Mutations in a minibinder against an Azospirillum phasin

The target is a phasin family protein from Azospirillum. The site is a helical surface where nonpolar side chains lie among polar and charged ones, and a 63-residue minibinder meets it with two helices. All structures and binding effects here are computed predictions, with no experimental measurement behind them.

Target sequence: MSDKFAAATKSIEDAVATAKQNLEGLVKAQQEQVEKASAQIRKSYDDLSVLAKGNVDAVVKSSAIVAKGAEEAGKQVAAFTQSSLEKSVSNGKALLAVKTIQELIELQNAYAKASFDAFVTESTKLQELSVKIANEALAPLNERVNVTVETLGKPVAA

Starting binder sequence: SERRRRLIRELREAFDRFLRENERELRRAEASGDPELVRRVVASVLVRQPRFLGGFAVALFTS

This is the structural model for those sequences.
């Protein structure tokens, strides 16, 4: 009776000890999973914070490029306007000296053709400047797309 | 771009036609021998030429 009872007691004690070890193992595994998840969350937050600052800096840089480009365009248009006004005044003075219809036709056709060519040249220069500004302004933004894809597309190291 | 080059060609052709029409009108007025008609046609050309150029400038600068 006592030998059978002692063996049963030991078997129960061994089963309890095994269950306790298994629960401790599960708690430890759960803690490790929580720590891994916390590390992933911290890294994701840090990566997003760096990305957000870099993206803001790129927008600021792009906006500064656009602002400087607008200033350059404004100066170019002002210079063209001044040149066009000077040529208009010159043409107006020449018109006052015209004595024949043939002279009028020649003067106005030459002025009109020169004016059209000047408009084509100036609008082409402004378009080229606009393309240059757009490319320069987009460069920091395009770089941020690449950095964002690289950062968010990377797996977290084990 | 090709679209812009096409626009410039079309505007130049329209502008050349406009200049030729103005020239024809001036020469007809001169041939009429009517100094009042000549005065009116000259004034009309001097007004509409810069107006037409302004329209072309808008098209070029917004293209």
């Amino acid at each position: 009776m006592s030998d059978k009872f002692a063996a049963a007691t030991k078997s129960i004690e061994d089963a309890v000890a095994t269950a306790k070890q298994n629960l401790e193992g599960l708690v430890k595994a759960q803690q490790e999973q929580v720590e891994k998840a916390s590390a992933q969350i911290r890294k994701s937050y840090d990566d997003l914070s760096v990305l957000a600052k870099g993206n803001v800096d790129a927008v600021v840089k792009s906006s500064a490029i656009v602002a400087k480009g607008a200033e350059e365009a404004g100066k170019q248009v002002a210079a063209f306007t001044q040149s066009s006004l000077e040529k208009s005044v010159s043409n107006g003075k020449a018109l006052l000296a015209v004595k024949t219809i043939q002279e009028l036709i020649e003067l106005q056709n030459a002025y009109a053709k020169a004016s059209f060519d000047a408009f084509v040249t100036e609008s082409t220069k402004l378009q080229e400047l606009s393309v240059k500004i757009a490319n320069e302004a987009l460069a920091p933004l395009n770089e941020r797309v690449n950095v964002t894809v690289e950062t968010l597309g990377k797996p977290v190291a084990a | 771009s090709e679209r812009r080059r096409r626009l410039i060609r079309e505007l130049r052709e329209a502008f050349d036609r406009f200049l030729r029409e103005n020239e024809r009108e001036l020469r007809r007025a001169e041939a009429s021998g009517d100094p009042e008609l000549v005065r009116r046609v000259v004034a009309s050309v001097l007004v509409r030429q810069p107006r037409f150029l302004g329209g072309f400038a808008v098209a070029l600068f917004t293209s």

Each variant is made from, and compared with, the working design, meaning the best design so far.

Does Q to I at position 49 do anything to predicted binding? This helix 2 glutamine hydrogen bonds to target Q108, including its backbone, and rests against Q108 and A112. Yes, the mutation strengthens modelled binding and joins the working design. Isoleucine still lies against Q108, which suggests that nonpolar packing is worth more here than the hydrogen bonds.

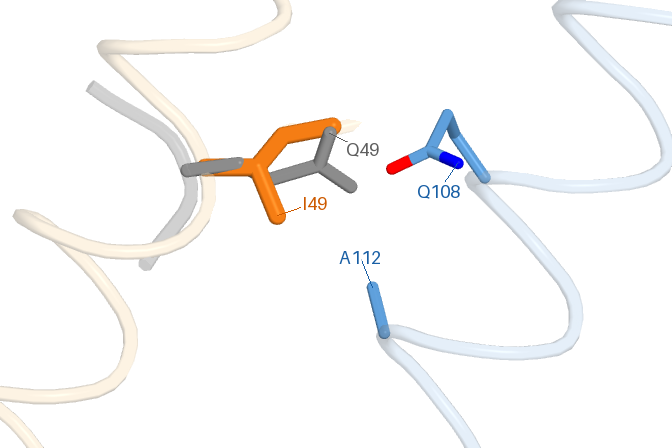
Q to I at binder position 49, with the old side chain gray, the new one orange, and target Q108 and A112 blue. Each close-up shows one of several predicted models, with close polar atoms joined by dashes; the description keeps to bonds found in a majority of the models.

Does E to F at position 30, where helix 1 touches target I101, weaken or strengthen binding? It greatly weakens predicted binding. The ring still meets I101, but distant binder L60 loses contact with target F119. Glutamate's charge or polarity may matter, though the local contacts do not explain so large a drop.

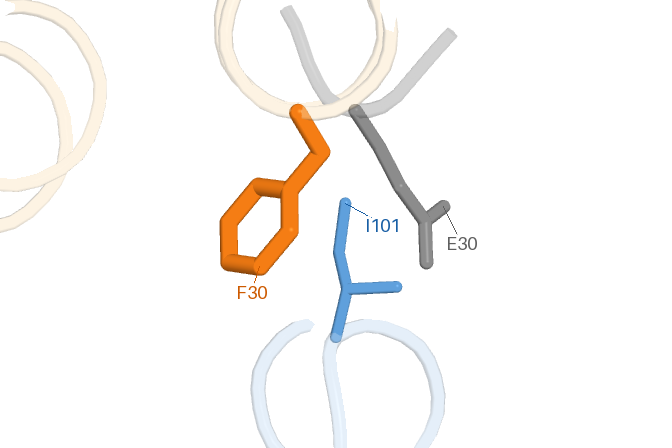
E to F at binder position 30, beside target I101.

Is E to V at position 30, a smaller replacement for the same neighbor of target I101, predicted to improve on the working design? No, it is a large step backward, with no reliable bound arrangement. Since large and small nonpolar residues both fare badly, the loss of polarity is a likelier cause than size.

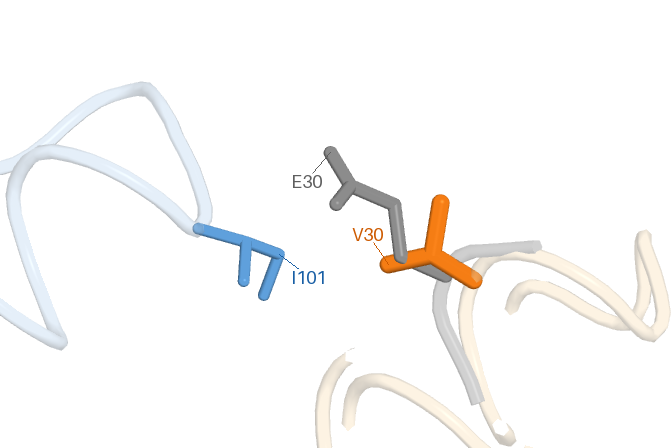
E to V at binder position 30, overlaid on the earlier pose beside target I101.

Does L to K at position 60 affect binding at all? This helix 2 leucine lies against target F119 and V120. Yes, predicted binding is much weaker, and the binder cannot be placed with confidence. A charged side chain probably suits this nonpolar patch poorly.

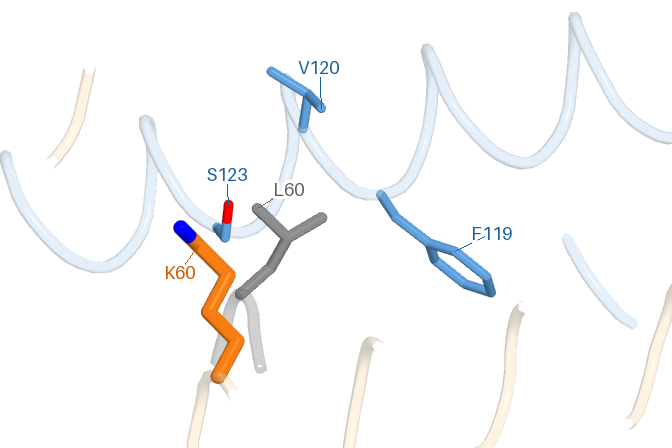
L to K at binder position 60, overlaid on the earlier pose with target F119, V120 and S123.

Does R to Q at position 4 weaken or strengthen binding? Near the start of helix 1, this arginine hydrogen bonds to target S123, T124 and Q127. The mutation sharply weakens modelled binding. Glutamine reaches only Q127, so arginine's length and ability to donate several hydrogen bonds appear important.

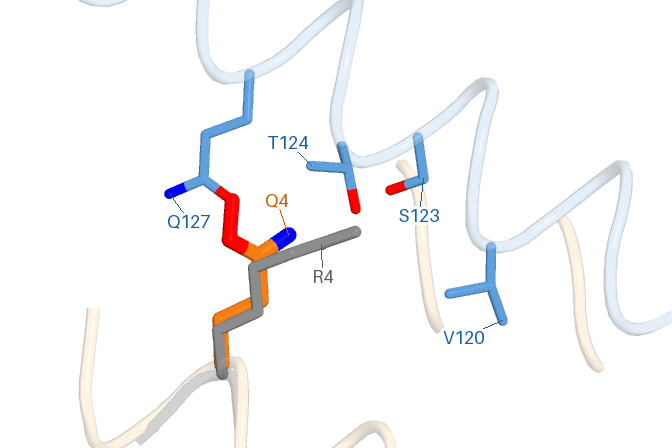
R to Q at binder position 4, with target V120, S123, T124 and Q127.

Is the variant combining F to L at position 15 with V to R at position 47 predicted to be an improvement? F15 in helix 1 contacts target A112, K113 and F116, while V47 in helix 2 has no consistent target partner. Yes, it is a large improvement, and both mutations join I49 in the working design.

Leucine keeps the same partners, and R47 makes no lasting target contact. Binder L19 gains contact with target N109 and A112, while binder L53 gains A112 and loses F119. A smaller residue at 15 may let the helices settle differently, or arginine may suit an exposed position, but neither mutation can be credited alone.

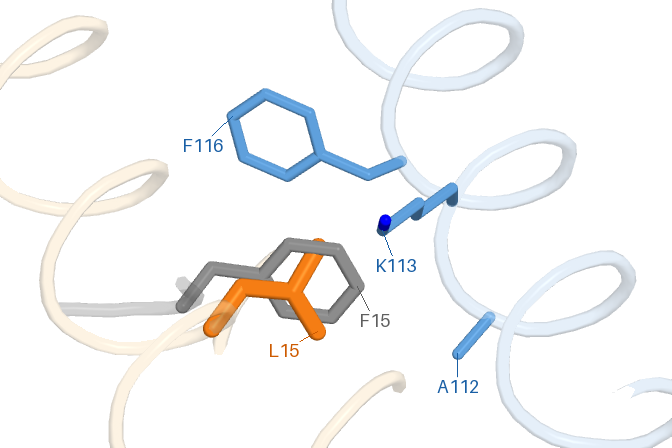
F to L at binder position 15, with target A112, K113 and F116.

Do L to P at position 11 and E to I at position 30 together change binding? The original helix 1 residues touch target F116 and I101, respectively. Yes, predicted binding falls steeply, and no dependable pose emerges. Proline may disrupt the helix, and position 30 again loses its charge, but the effects cannot be separated.

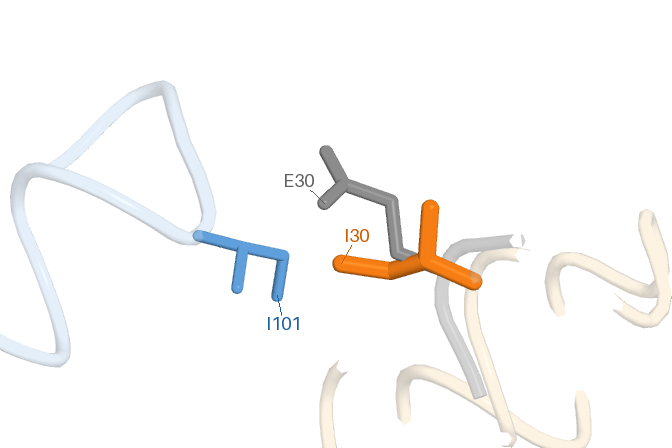
E to I at binder position 30, overlaid on the earlier pose beside target I101.

Does L to P at position 60, replacing the leucine against target F119 and V120, weaken or strengthen binding? It weakens it in the prediction. Proline keeps F119 but loses V120, and neighboring binder F61 loses target F119 and E122. Despite new contacts elsewhere, proline probably covers this patch less well and strains the helix end.

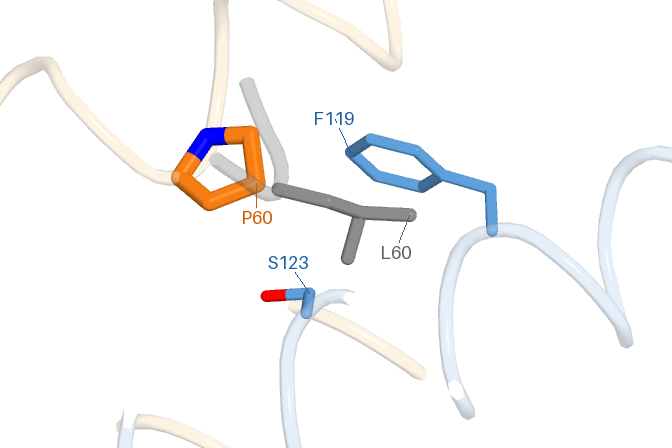
L to P at binder position 60, with target F119 and S123 and the old binder overlaid on the new pose.

Is V to D at position 38, where helix 2 only grazes target I101, predicted to be an improvement? No, the two are roughly equal, and the working design keeps valine. Aspartate forms a salt bridge with target K4, while binder L26 loses target I105. The gain and loss may offset each other.

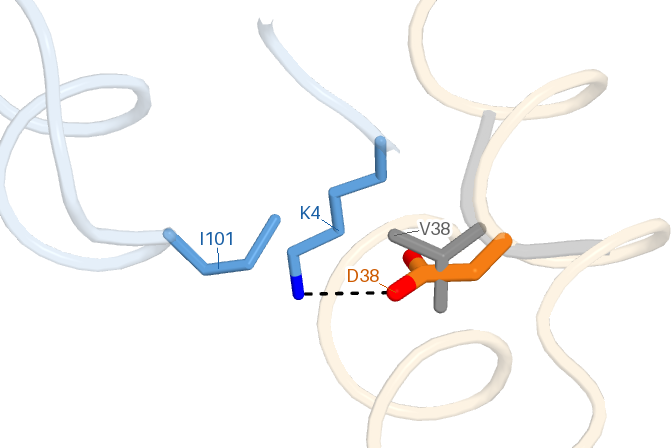
V to D at binder position 38, with target K4 and I101 and the old binder overlaid on the new pose.

Does L to M at position 53, a helix 2 contact with target A112 and S115, do anything to binding? Not really: it is predicted to be neutral and is not kept. Methionine retains both partners and also reaches target F116 and F119. The cost of ordering its flexible chain may cancel the added packing.

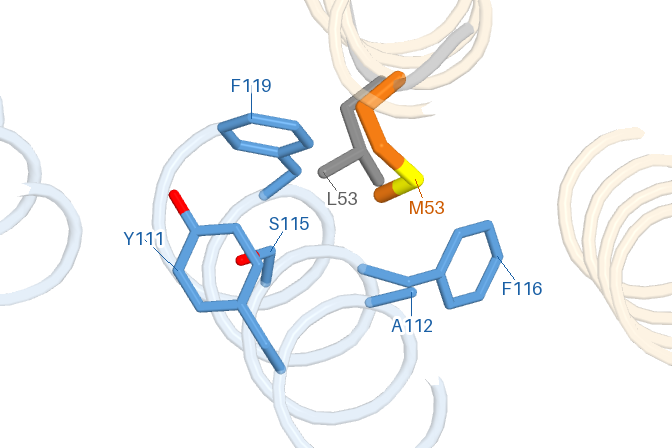
L to M at binder position 53, with target Y111, A112, S115, F116 and F119.

Does L to I at position 53, replacing that same leucine against target A112 and S115, weaken or strengthen binding? Neither: computed binding holds steady, and leucine stays. Isoleucine touches target Y111, S115 and F119, and binder I8 and F56 gain contacts. This position seems to accept several nonpolar shapes of similar size.

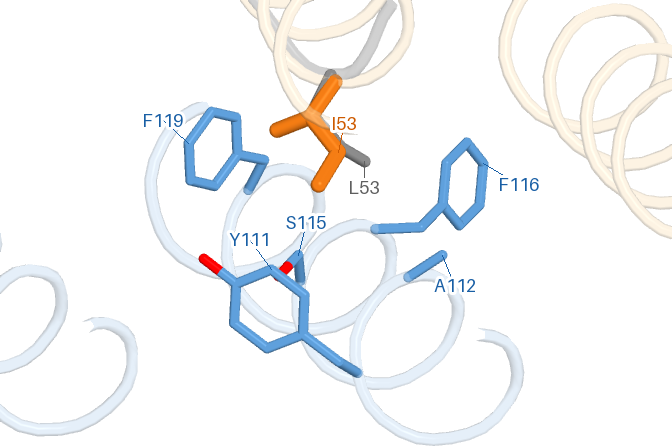
L to I at binder position 53, with target Y111, A112, S115, F116 and F119.

Is F to D at position 61 predicted to improve the working design? The ring, near the end of helix 2, lies across target F119, E122, S123 and L126. No, this is a step backward. Aspartate leaves those partners and touches target L26 instead. A short, charged side chain probably cannot replace the ring's broad packing surface.

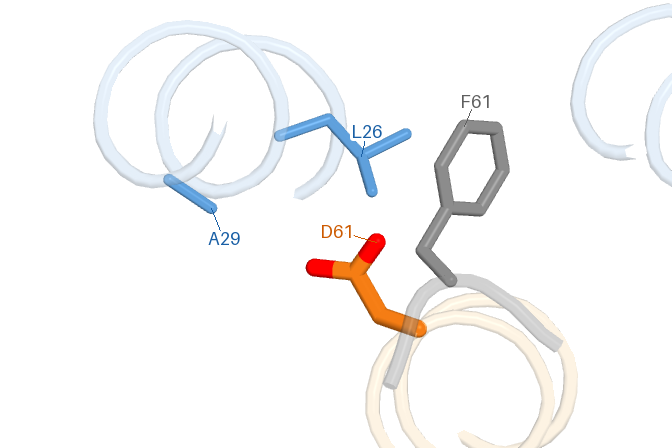
F to D at binder position 61, with target L26 and A29 and the old binder overlaid on the new pose.

Does I to V at position 8, where helix 1 meets target V120, make any difference to binding? Not really: the modelled effect is neutral, and isoleucine stays. Valine still reaches V120, and binder R4 gains a hydrogen bond to that target residue's backbone. The slightly smaller side chain appears sufficient.

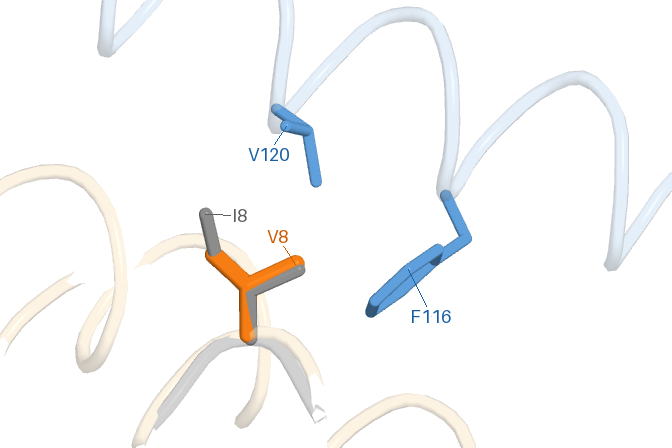
I to V at binder position 8, with target F116 and V120.

Does L to E at position 19 weaken or strengthen binding? This helix 1 leucine nestles against target N109, A112 and K113. The mutation severely weakens predicted binding and leaves the binder's placement uncertain. Although K113 offers an opposite charge, burying glutamate probably costs more than any attraction repays.

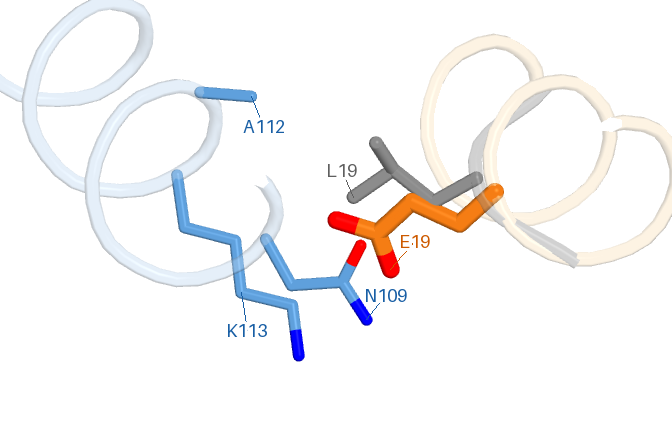
L to E at binder position 19, overlaid on the earlier pose with target N109, A112 and K113.

Is F to Y at position 56 together with L to D at position 60 predicted to be an improvement? In helix 2, F56 touches target F116, and L60 touches target F119 and V120. No, it is a large step backward. Tyrosine keeps F116, but aspartate has no stable partner, and binder R4 and F61 lose packing around target S123. The other position 60 variants make aspartate the likelier cause, though tyrosine's effect is not isolated.

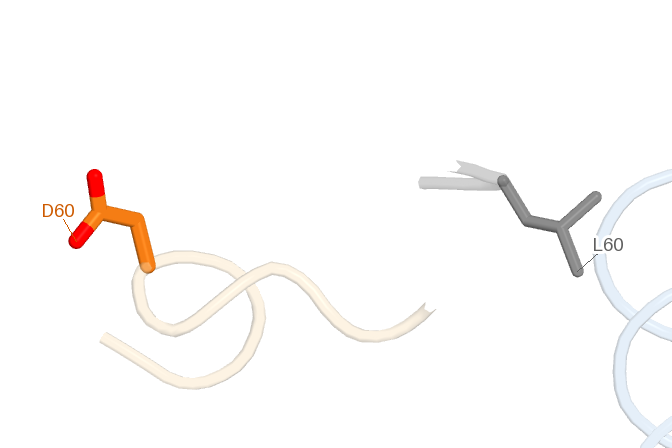
L to D at binder position 60, with the old binder overlaid on the new pose.

Does L to D at position 15, replacing the leucine against target A112, K113 and F116, alter binding? Yes, it weakens predicted binding. Aspartate only brushes those residues, while target Q108 loses binder L46 and gains binder L19 and a hydrogen bond with binder N22. That exchange apparently cannot make up for the lost nonpolar packing.

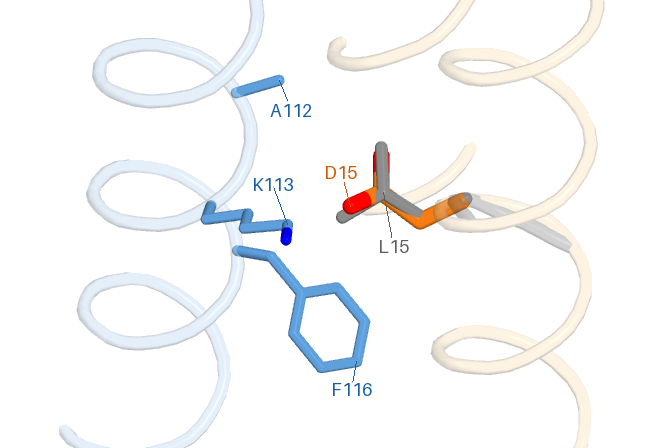
L to D at binder position 15, with target A112, K113 and F116 and the old binder overlaid on the new pose.

The best design overall carries Q to I at position 49, F to L at position 15 and V to R at position 47. It is predicted to bind far better than the start, with a confidently modelled interface.

Final binder sequence: SERRRRLIRELREALDRFLRENERELRRAEASGDPELVRRVVASVLRRIPRFLGGFAVALFTS

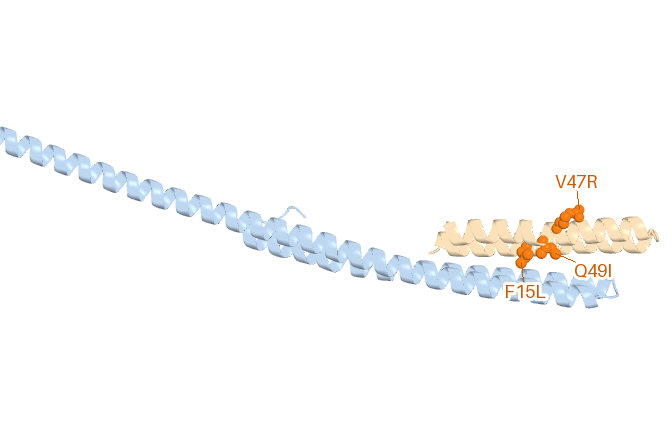
The whole final complex, with the target pale blue, the binder pale orange, and side chains that differ from the start as orange spheres.

What does this target want from a binder? The predictions favor a nonpolar helical face over target A112, F116, F119 and V120. Binder L15, L19, L60 and F61 help carry it, alongside contacts from L11, F56 and A57. Isoleucine is favored over glutamine at 49, and L15 is favored in combination with R47. Position 53 accepts leucine, methionine or isoleucine, and position 8 accepts isoleucine or valine, so additional contacts do not necessarily mean stronger predicted binding.

Around that face, the predictions favor keeping binder R4 for hydrogen bonds to target S123 and T124, and binder E30 beside target I101. Binder R12 pairs with target D117 and binder R27 with target Q102, though neither is varied here. The predictions argue against charges at binder positions 15, 19, 60 and 61, proline in the contacting helices, shortening R4 to glutamine, and nonpolar replacements for E30.